Covering a helix and strand patch on phosphinothricin acetyltransferase: what each edit does

The surface in question belongs to a phosphinothricin acetyltransferase from a Bacteroidota bacterium. The binder, a small helical protein, covers a patch made of a target helix, the loop that follows it, and a neighbouring strand with the loop leading into it. The patch is mixed: greasy spots sit beside charged side chains and exposed backbone. All structures here are computed models, and every effect is read from a structure prediction model's view of the interface; no experiment has confirmed any of it.

Target sequence: MSSIQIREAQVSDAGPITNIYNYYIRETILTFDLDEIGISDFEKKIPTIQKSYPFIVATQNNRVIGYAYASQWKTKAAYKHTAETTIYMNPDDRSKGTGLRLYNALLSSMPLYDLVTAIGGITIPNEASIKLHKKLGFHKVAEFKKVGFKFDEWIDVEYWQKHVG
Starting binder sequence: MAREFTEEQIEELMEYAEKVLEKFFKKMNIDEEMQERMFERLEELAERNPEALLNILALSNPETPFNYYEFVEKRLQ

A model of the two together, with the target as the first chain:
């Protein structure tokens, strides 16, 4: 079993990343996108995000088993040192701790981008994500009730915060 | 609060930040190409905003948090 490696995302990763994301669109409440997307969306998103934020992947046997990135929190200039974080694991990955390691790598790289604050949104219920955020030192800062609608259900969102600088 | 650093102080901060990154690279099994890009970003950060190097040093030991004031008193006065 080869070890898990973390590297920067490349445009050539857009296919595997899109496959992971489309699984979560179809099968879960973990994204509020409702329709599957094409590979071109991530082909554009990877270099766009990488201008100002980290976008990384975890690989095993040269296969993408998860991805994570930071992105703009809000457009007003005073928010420039705050980023929203995103992480998705390949649903076929059964290794415990890989998500923790990938997210930790993302958070640890953020100070190099002059970022101070990470904000993670968590759709509820999601005990695994809450546990992961707690392990990484996030604290809950907001609850928004009935802000998403998917699978004919209203969905709450919690926001969790960590200072990375 | 912005702090002015001498070139010697920036060099010392860079040495510590590089050691922190080396530990991070090993712990997380960071790919060599990414390691090189992260060192490049560290150098760019040091030129643009050397005070932000202190945020990198905060990664060094979560069980023994980095103490900015202690570091300044002992090494940068």
């Amino acid at each position: 079993m080869s070890s898990i490696q973390i590297r920067e995302a490349q445009v050539s990763d857009a296919g595997p990343i899109t496959n992971i994301y489309n699984y979560y669109i179809r099968e879960t409440i973990l994204t509020f996108d409702l329709d599957e997307i094409g590979i071109s969306d991530f082909e554009k998103k990877i270099p766009t995000i990488q201008k100002s934020y980290p976008f990384i992947v975890a690989t095993q046997n040269n296969r993408v088993i998860g991805y994570a990135y930071a992105s703009q929190w809000k457009t007003k200039a005073a928010y420039k040192h705050t980023a929203e974080t995103t992480i998705y694991m390949n649903p076929d990955d059964r290794s415990k701790g890989t998500g923790l390691r990938l997210y930790n790598a993302l958070l640890s790289s953020m100070p190099l981008y002059d970022l101070v604050t990470a904000i993670g949104g968590i759709t509820i219920p999601n005990e695994a994500s809450i546990k992961l955020h707690k392990k990484l030192g996030f604290h809950k800062v907001a609850e928004f009730k009935k802000v998403g609608f998917k699978f004919d259900e209203w969905i709450d969102v919690e926001y969790w915060q960590k200072h990375v600088g | 609060m912005a702090r002015e650093f001498t070139e010697e102080q920036i060099e010392e901060l860079m040495e510590y930040a590089e050691k922190v990154l080396e530990k991070f690279f090993k712990k997380m099994n960071i790919d060599e190409e990414m390691q090189e890009r992260m060192f490049e970003r560290l150098e760019e950060l040091a030129e643009r905003n050397p005070e932000a190097l202190l945020n990198i040093l905060a990664l060094s030991n979560p069980e023994t948090p980095f103490n900015y004031y202690e570091f300044v008193e002992k090494r940068l006065q």

In the starting model, binder helix 1 lays F24 on target A105 and S108. The loop after it (N29, I30, D31) runs along target S3 to R7. Helix 2 reaches from target E8 to L112, Y113 and D114, and helix 3 adds I56 and L59 near target S108 to L112. This design is the first template. Each candidate below is compared with the template of the moment.

1. The first candidate carries F24Q/K27D/I30E, and the predicted effect is strongly negative. In the template, F24 rests on target A105 and S108, I30 covers target I6, and K27 only grazes target R101. With the edits, the model no longer places the binder reliably. A likely reason is that polar Q24 and charged E30 are poor replacements for greasy side chains on these spots. The edits came together, so the blame can't be divided. The template stays.

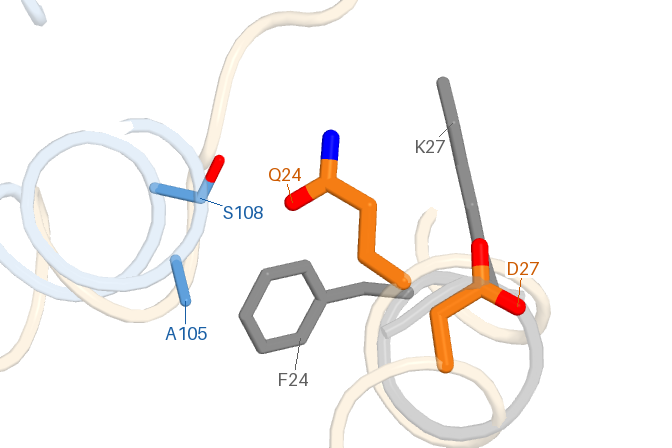
Close-up of F24Q and K27D laid onto the earlier design's pose, with the old side chains gray, the new ones orange and target A105 and S108 blue. In every panel, a dashed line is a polar contact in that particular model; a bond that most other predictions lack is treated as absent in the text.

2. Next come F24Y/R41S/N55R/L59F, a candidate expected to be a much weaker binder. Before the edits, F24 and L59 both touch target S108, R41 on helix 2 hydrogen-bonds to target Y113, and N55 on helix 3 sits against target G165. Afterwards no dependable placement remains. One plausible factor is that short S41 cannot reach as far as the arginine did. The template is unchanged.

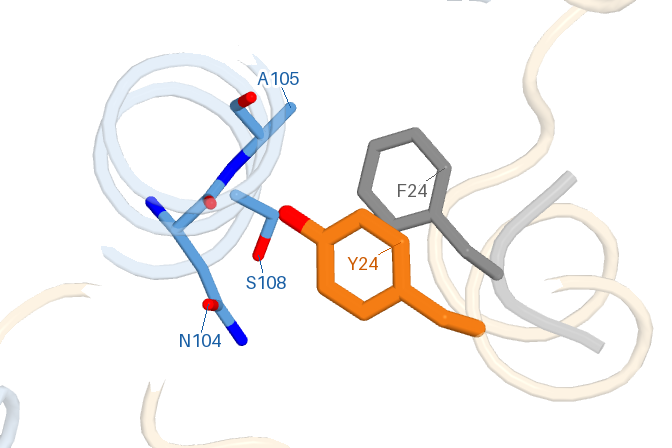
Close-up of F24Y laid onto the earlier design's pose, with target N104, A105 and S108.

3. With N29S/R37Y/N55A, the predicted effect is again strongly negative. N29 is a busy loop residue: its side chain hydrogen-bonds to target S3 and to the backbone of target I4, while its own backbone pairs with that of target I6. R37, on helix 2, forms a salt bridge with target E8. The model loses its hold on the complex, perhaps partly because Y37 has no positive charge to offer E8. The template stays as it was.

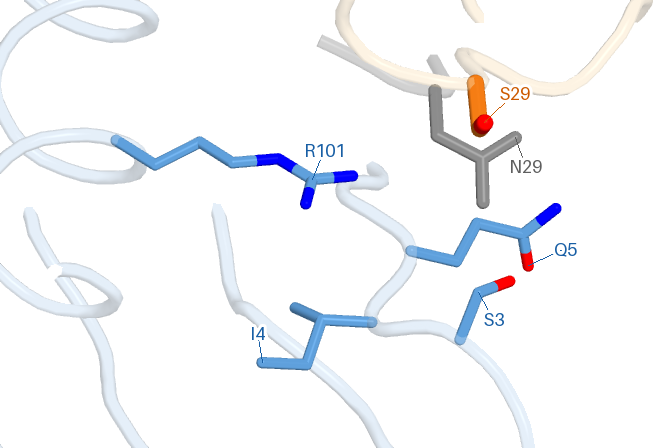
Close-up of N29S laid onto the earlier design's pose, with target S3, I4, Q5 and R101.

4. M28Y/D31S/R37S gives a candidate expected to be a stronger binder, and all three edits enter the template. M28, at the end of helix 1, rests on target N104 and makes a backbone hydrogen bond to target R101. Y28 gives up that bond but spreads over target I6, R101, N104 and A105. S31 keeps its predecessor's contacts with target Q5, R7 and I6, and S37 swaps the salt bridge with target E8 for a hydrogen bond. The broad aromatic ring of Y28 may help most, though no variant isolates it.

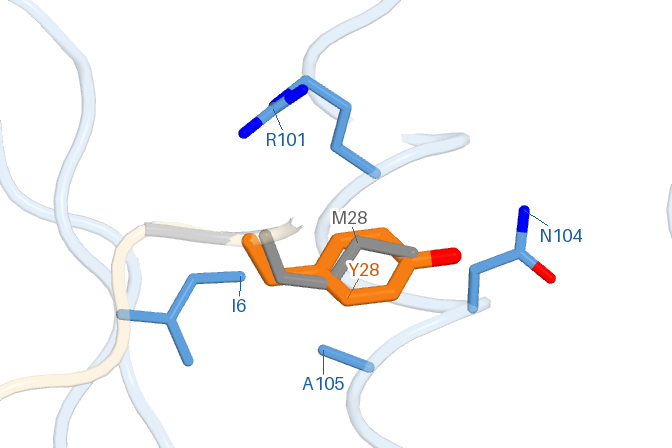
Close-up of M28Y, with target I6, R101, N104 and A105.

5. The edits I30V/N49L/L59V bring a strongly negative predicted effect. I30 covers target I6, N49 in the loop after helix 2 hydrogen-bonds to target D114, and L59 touches target S108 and P111. None of this survives as a trustworthy pose. L49 cannot make the side-chain hydrogen bond that N49 can, which may contribute; the two valines are greasy but smaller than what they replace. The template remains the trial 4 design.

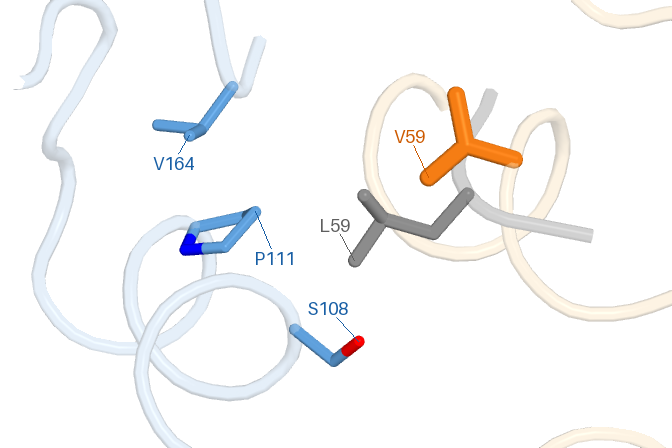
Close-up of L59V laid onto the earlier design's pose, with target S108, P111 and V164.

6. N29Q/I30N/M38W is expected to be a far weaker binder. N29 and I30 hold the loop against target S3 to I6, while M38 on helix 2 rests on target S109 and L112. After the edits the binder has no settled position. Putting polar N30 over greasy I6 is a reasonable suspect, but Q29 and bulky W38 arrive at the same time. Nothing is carried forward.

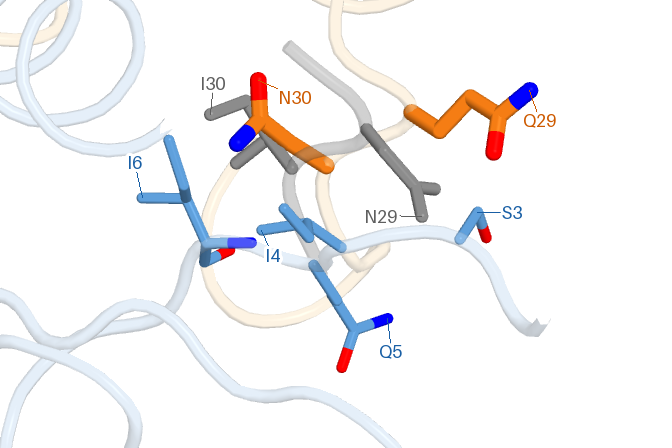
Close-up of N29Q and I30N laid onto the earlier design's pose, with target S3, I4, Q5 and I6.

7. In Y28W/S31R/R41Y/L45R, the predicted effect is strongly negative. Y28 spans target I6, R101, N104 and A105; S31 lies by target Q5 and R7; R41 covers target L112 and Y113; L45 sits beside target D114. The predicted complex falls apart. R31 would bring a positive charge close to target R7, a possible source of repulsion. The larger ring of W28 cannot be judged separately. The template holds.

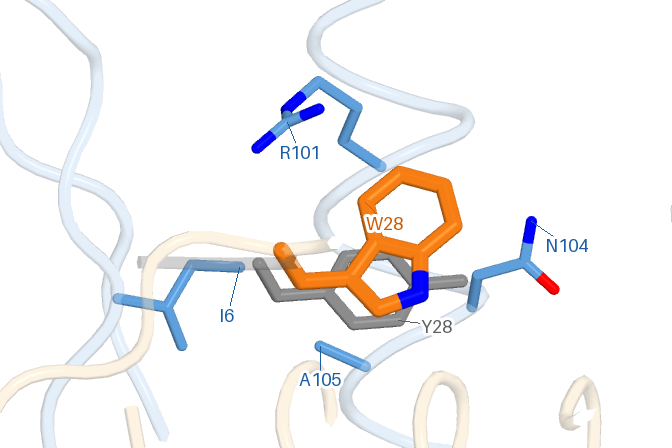
Close-up of Y28W laid onto the earlier design's pose, with target I6, R101, N104 and A105.

8. The candidate with I30K/R41E/L59Y is expected to be a much weaker binder. The template has I30 on target I6, R41 on target L112 and Y113, and L59 on target S108 and P111. The model finds no convincing arrangement for the edited version. A charged K30 is probably ill suited to greasy I6, although the other edits also change size or charge. The template is kept.

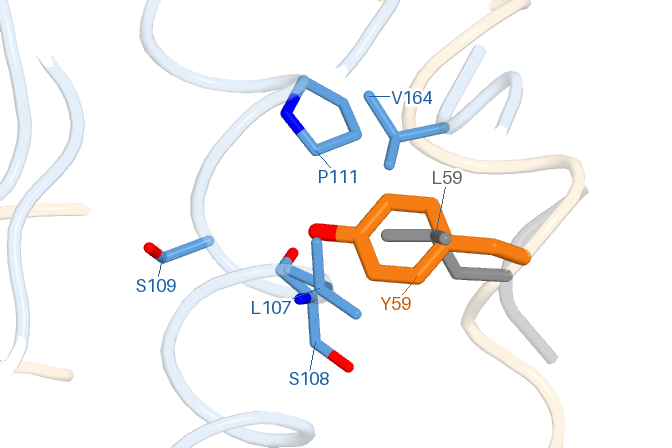
Close-up of L59Y laid onto the earlier design's pose, with target L107, S108, S109, P111 and V164.

9. N29H/I30T/I56M has a strongly negative predicted effect. Two edits fall in the loop that meets target S3 to I6; the third replaces I56, which rests on target P111 and L112 from helix 3. The interface is not confidently recovered. H29 differs from asparagine in size and shape, so it may not reproduce the bonds to S3 and I4. The template does not move.

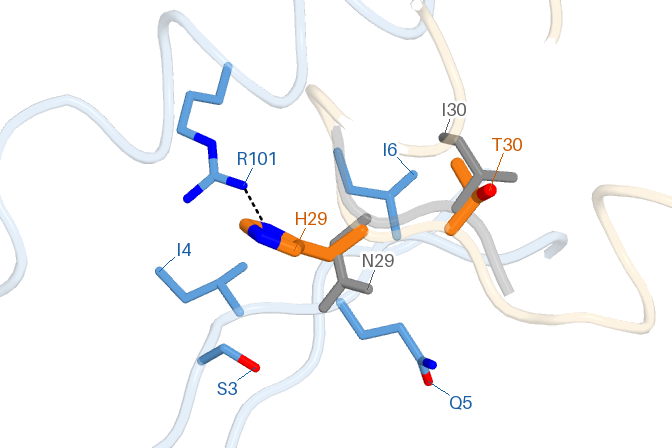
Close-up of N29H and I30T, with target S3, I4, Q5, I6 and R101.

10. N29I/L45V/N55I is another candidate expected to be far weaker. I29 has no polar side-chain group, so it cannot make the side-chain hydrogen bonds N29 gives to target S3 and the backbone of I4; that is the likeliest cost. L45 by target D114 and N55 by target G165 change too, and the model offers no firm pose from which to separate their effects. The template is retained.

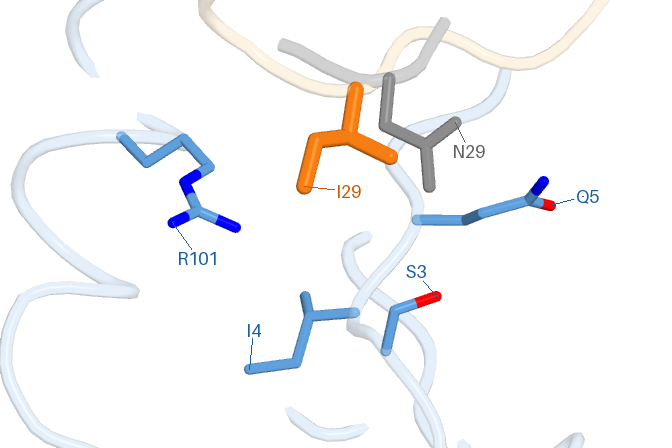
Close-up of N29I, with target S3, I4, Q5 and R101.

11. For L21F/F24D/Y28M/S31Y, the predicted effect is strongly negative. L21 grazes target L112, F24 rests on target A105 and S108, Y28 covers the I6 to A105 area, and S31 lies along target Q5 and R7. Confidence in the docking vanishes. D24 puts a charge where a greasy ring sat, which plausibly hurts. M28 restores the starting residue, but in this company its own effect is hidden. The template stands.

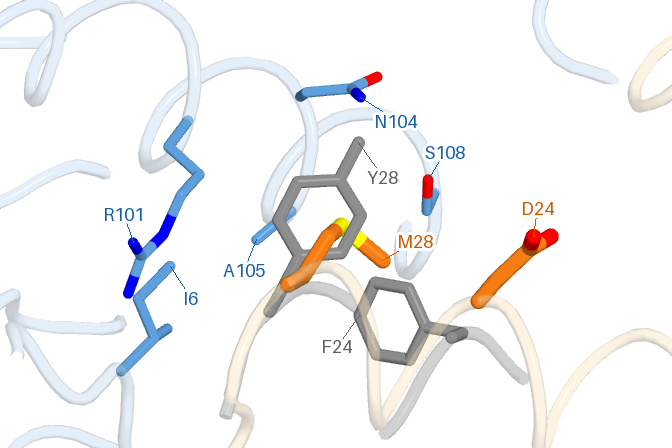
Close-up of Y28M and F24D, with target I6, R101, N104, A105 and S108.

12. K27Y/S37A/R41T/L42H yields a candidate expected to be a much weaker binder. In the template, K27 makes a backbone hydrogen bond to target R101, S37 hydrogen-bonds to target E8, R41 covers target L112 and Y113, and L42 also meets L112. No reliable complex is predicted after the edits. A37 lacks the hydroxyl needed for the bond to E8, one likely loss among several. The template is still that of trial 4.

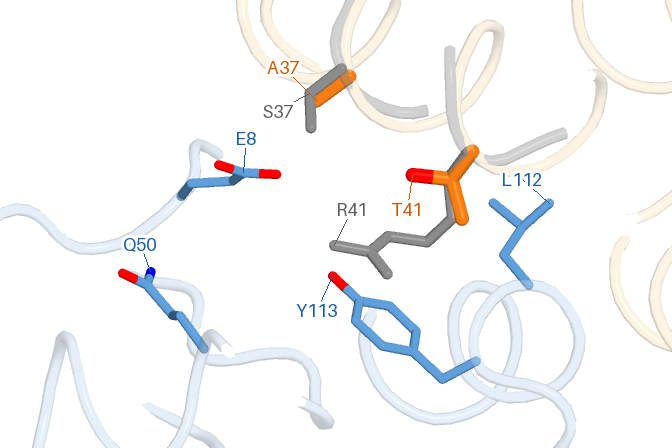
Close-up of R41T and S37A laid onto the earlier design's pose, with target E8, Q50, L112 and Y113.

13. E33G/I56V/N67D has a positive predicted effect, and its edits join the template. E33, on helix 2, only grazes target Q10, and G33 touches nothing steadily. N67, in a loop, is away from the target before and after. V56 keeps the contact with target P111 and L112, as might be expected of another branched, greasy side chain. L21 now rests on L112 as well. These small changes do not fully explain the gain.

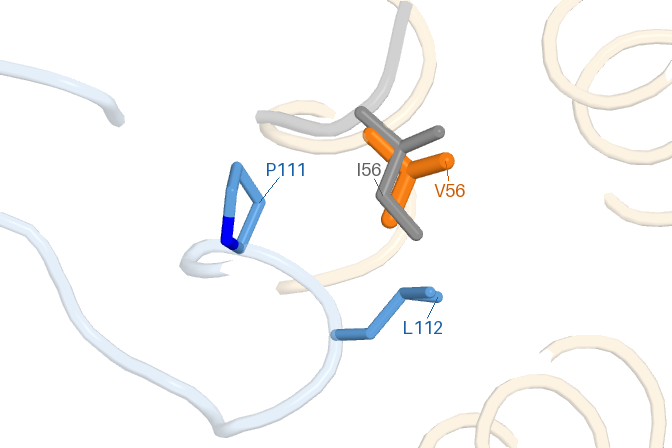
Close-up of I56V, with target P111 and L112.

14. L21F/L59M/E73I is expected to be a weaker binder, though the model still docks it. F21 stays on target L112, and I73 on helix 4 has no steady contact, like E73 before it. M59 leaves target S108 and P111 for V164 and G165. R41 gains contact with L112, but Y28 loses A105, L45 loses D114, and N49 loses its hydrogen bond to D114. That lost polar contact may matter. The template remains that of trial 13.

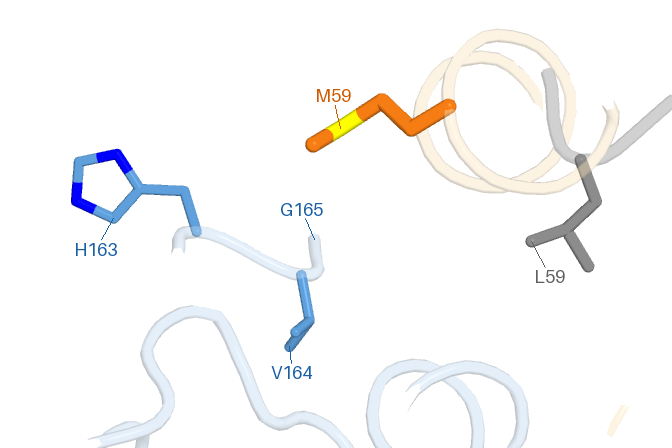
Close-up of L59M, with the old binder laid onto the new pose and target H163, V164 and G165.

15. V20A/E32P/L59M/Y69K is expected to be a stronger binder, and all four edits are carried forward. M59 here keeps target S108 but loses P111. A20 has no steady contact, P32 grazes target Q5 and K69 grazes target G165. R41 and L45 gain contact with target L112, while L21 loses it, M38 loses S109 and R41 loses its hydrogen bond to Y113. With gains and losses this mixed, the contacts do not explain the improvement.

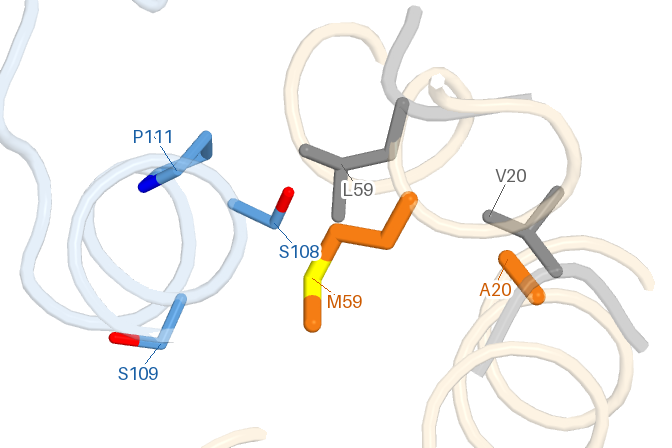
Close-up of L59M and V20A, with target S108, S109 and P111.

16. K27I/Y28H/L45R/N55Q has a negative predicted effect. R45 gains a salt bridge with target D114 and a hydrogen bond to the backbone of P111. Against that, H28 no longer covers target I6, I27 loses its backbone bond to R101, and Q55 leaves G165. N49 also loses its bond to D114, and V56 its contact with P111. The smaller ring of H28 may account for some of the lost coverage. The template of trial 15 stays.

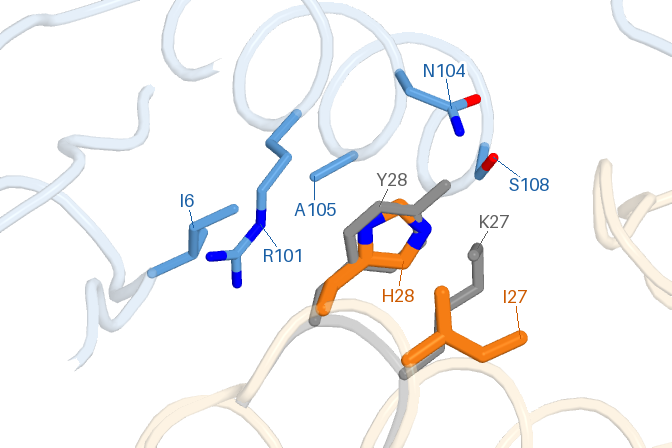
Close-up of Y28H and K27I, with target I6, R101, N104, A105 and S108.

The best design overall is therefore the trial 15 candidate. It is predicted to be a far stronger binder than the starting design, and differs from it by V20A/M28Y/D31S/E32P/E33G/R37S/I56V/L59M/N67D/Y69K.

Final binder sequence: MAREFTEEQIEELMEYAEKALEKFFKKYNISPGMQESMFERLEELAERNPEALLNVLAMSNPETPFDYKEFVEKRLQ

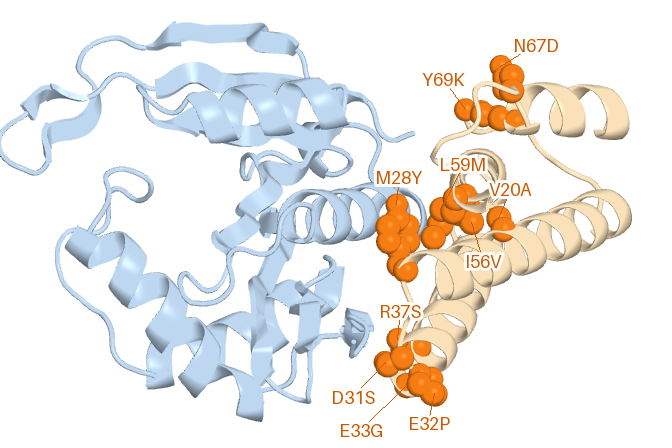
The whole final complex, target pale blue and binder pale orange, with the side chains that differ from the start as orange spheres.

What this target wants from a binder, as far as the predictions go, is a loop that fits closely between two greasier contact areas. In the loop, they favor keeping N29, which bonds to target S3 and I4, and I30, which covers target I6. Every replacement tried at either position comes with a large predicted loss, though always alongside other edits. At position 31 a small polar serine is accepted, while arginine and tyrosine appear only in failing combinations.

On helix 1, the predictions favor F24 against target A105 and S108, and tyrosine at 28, where tryptophan, histidine and a return to methionine all appear in weaker candidates. On helix 2, serine at 37 suits target E8, and the greasy M38 and L42 belong near target L112. R41 is best left alone. L45 also looks worth keeping, since even an arginine that bonds to target D114 comes in a weaker candidate.

On helix 3, valine at 56 suits target P111 and L112, and N55 is best kept beside G165. Methionine at 59 is less clear-cut: it occurs in one weaker and one stronger candidate, so its neighbours matter. The main things to avoid are polar or charged side chains over target I6 or A105, and the loss of the polar groups that meet S3, I4, E8 and D114. Since most edits were tested in groups, these are leanings rather than rules.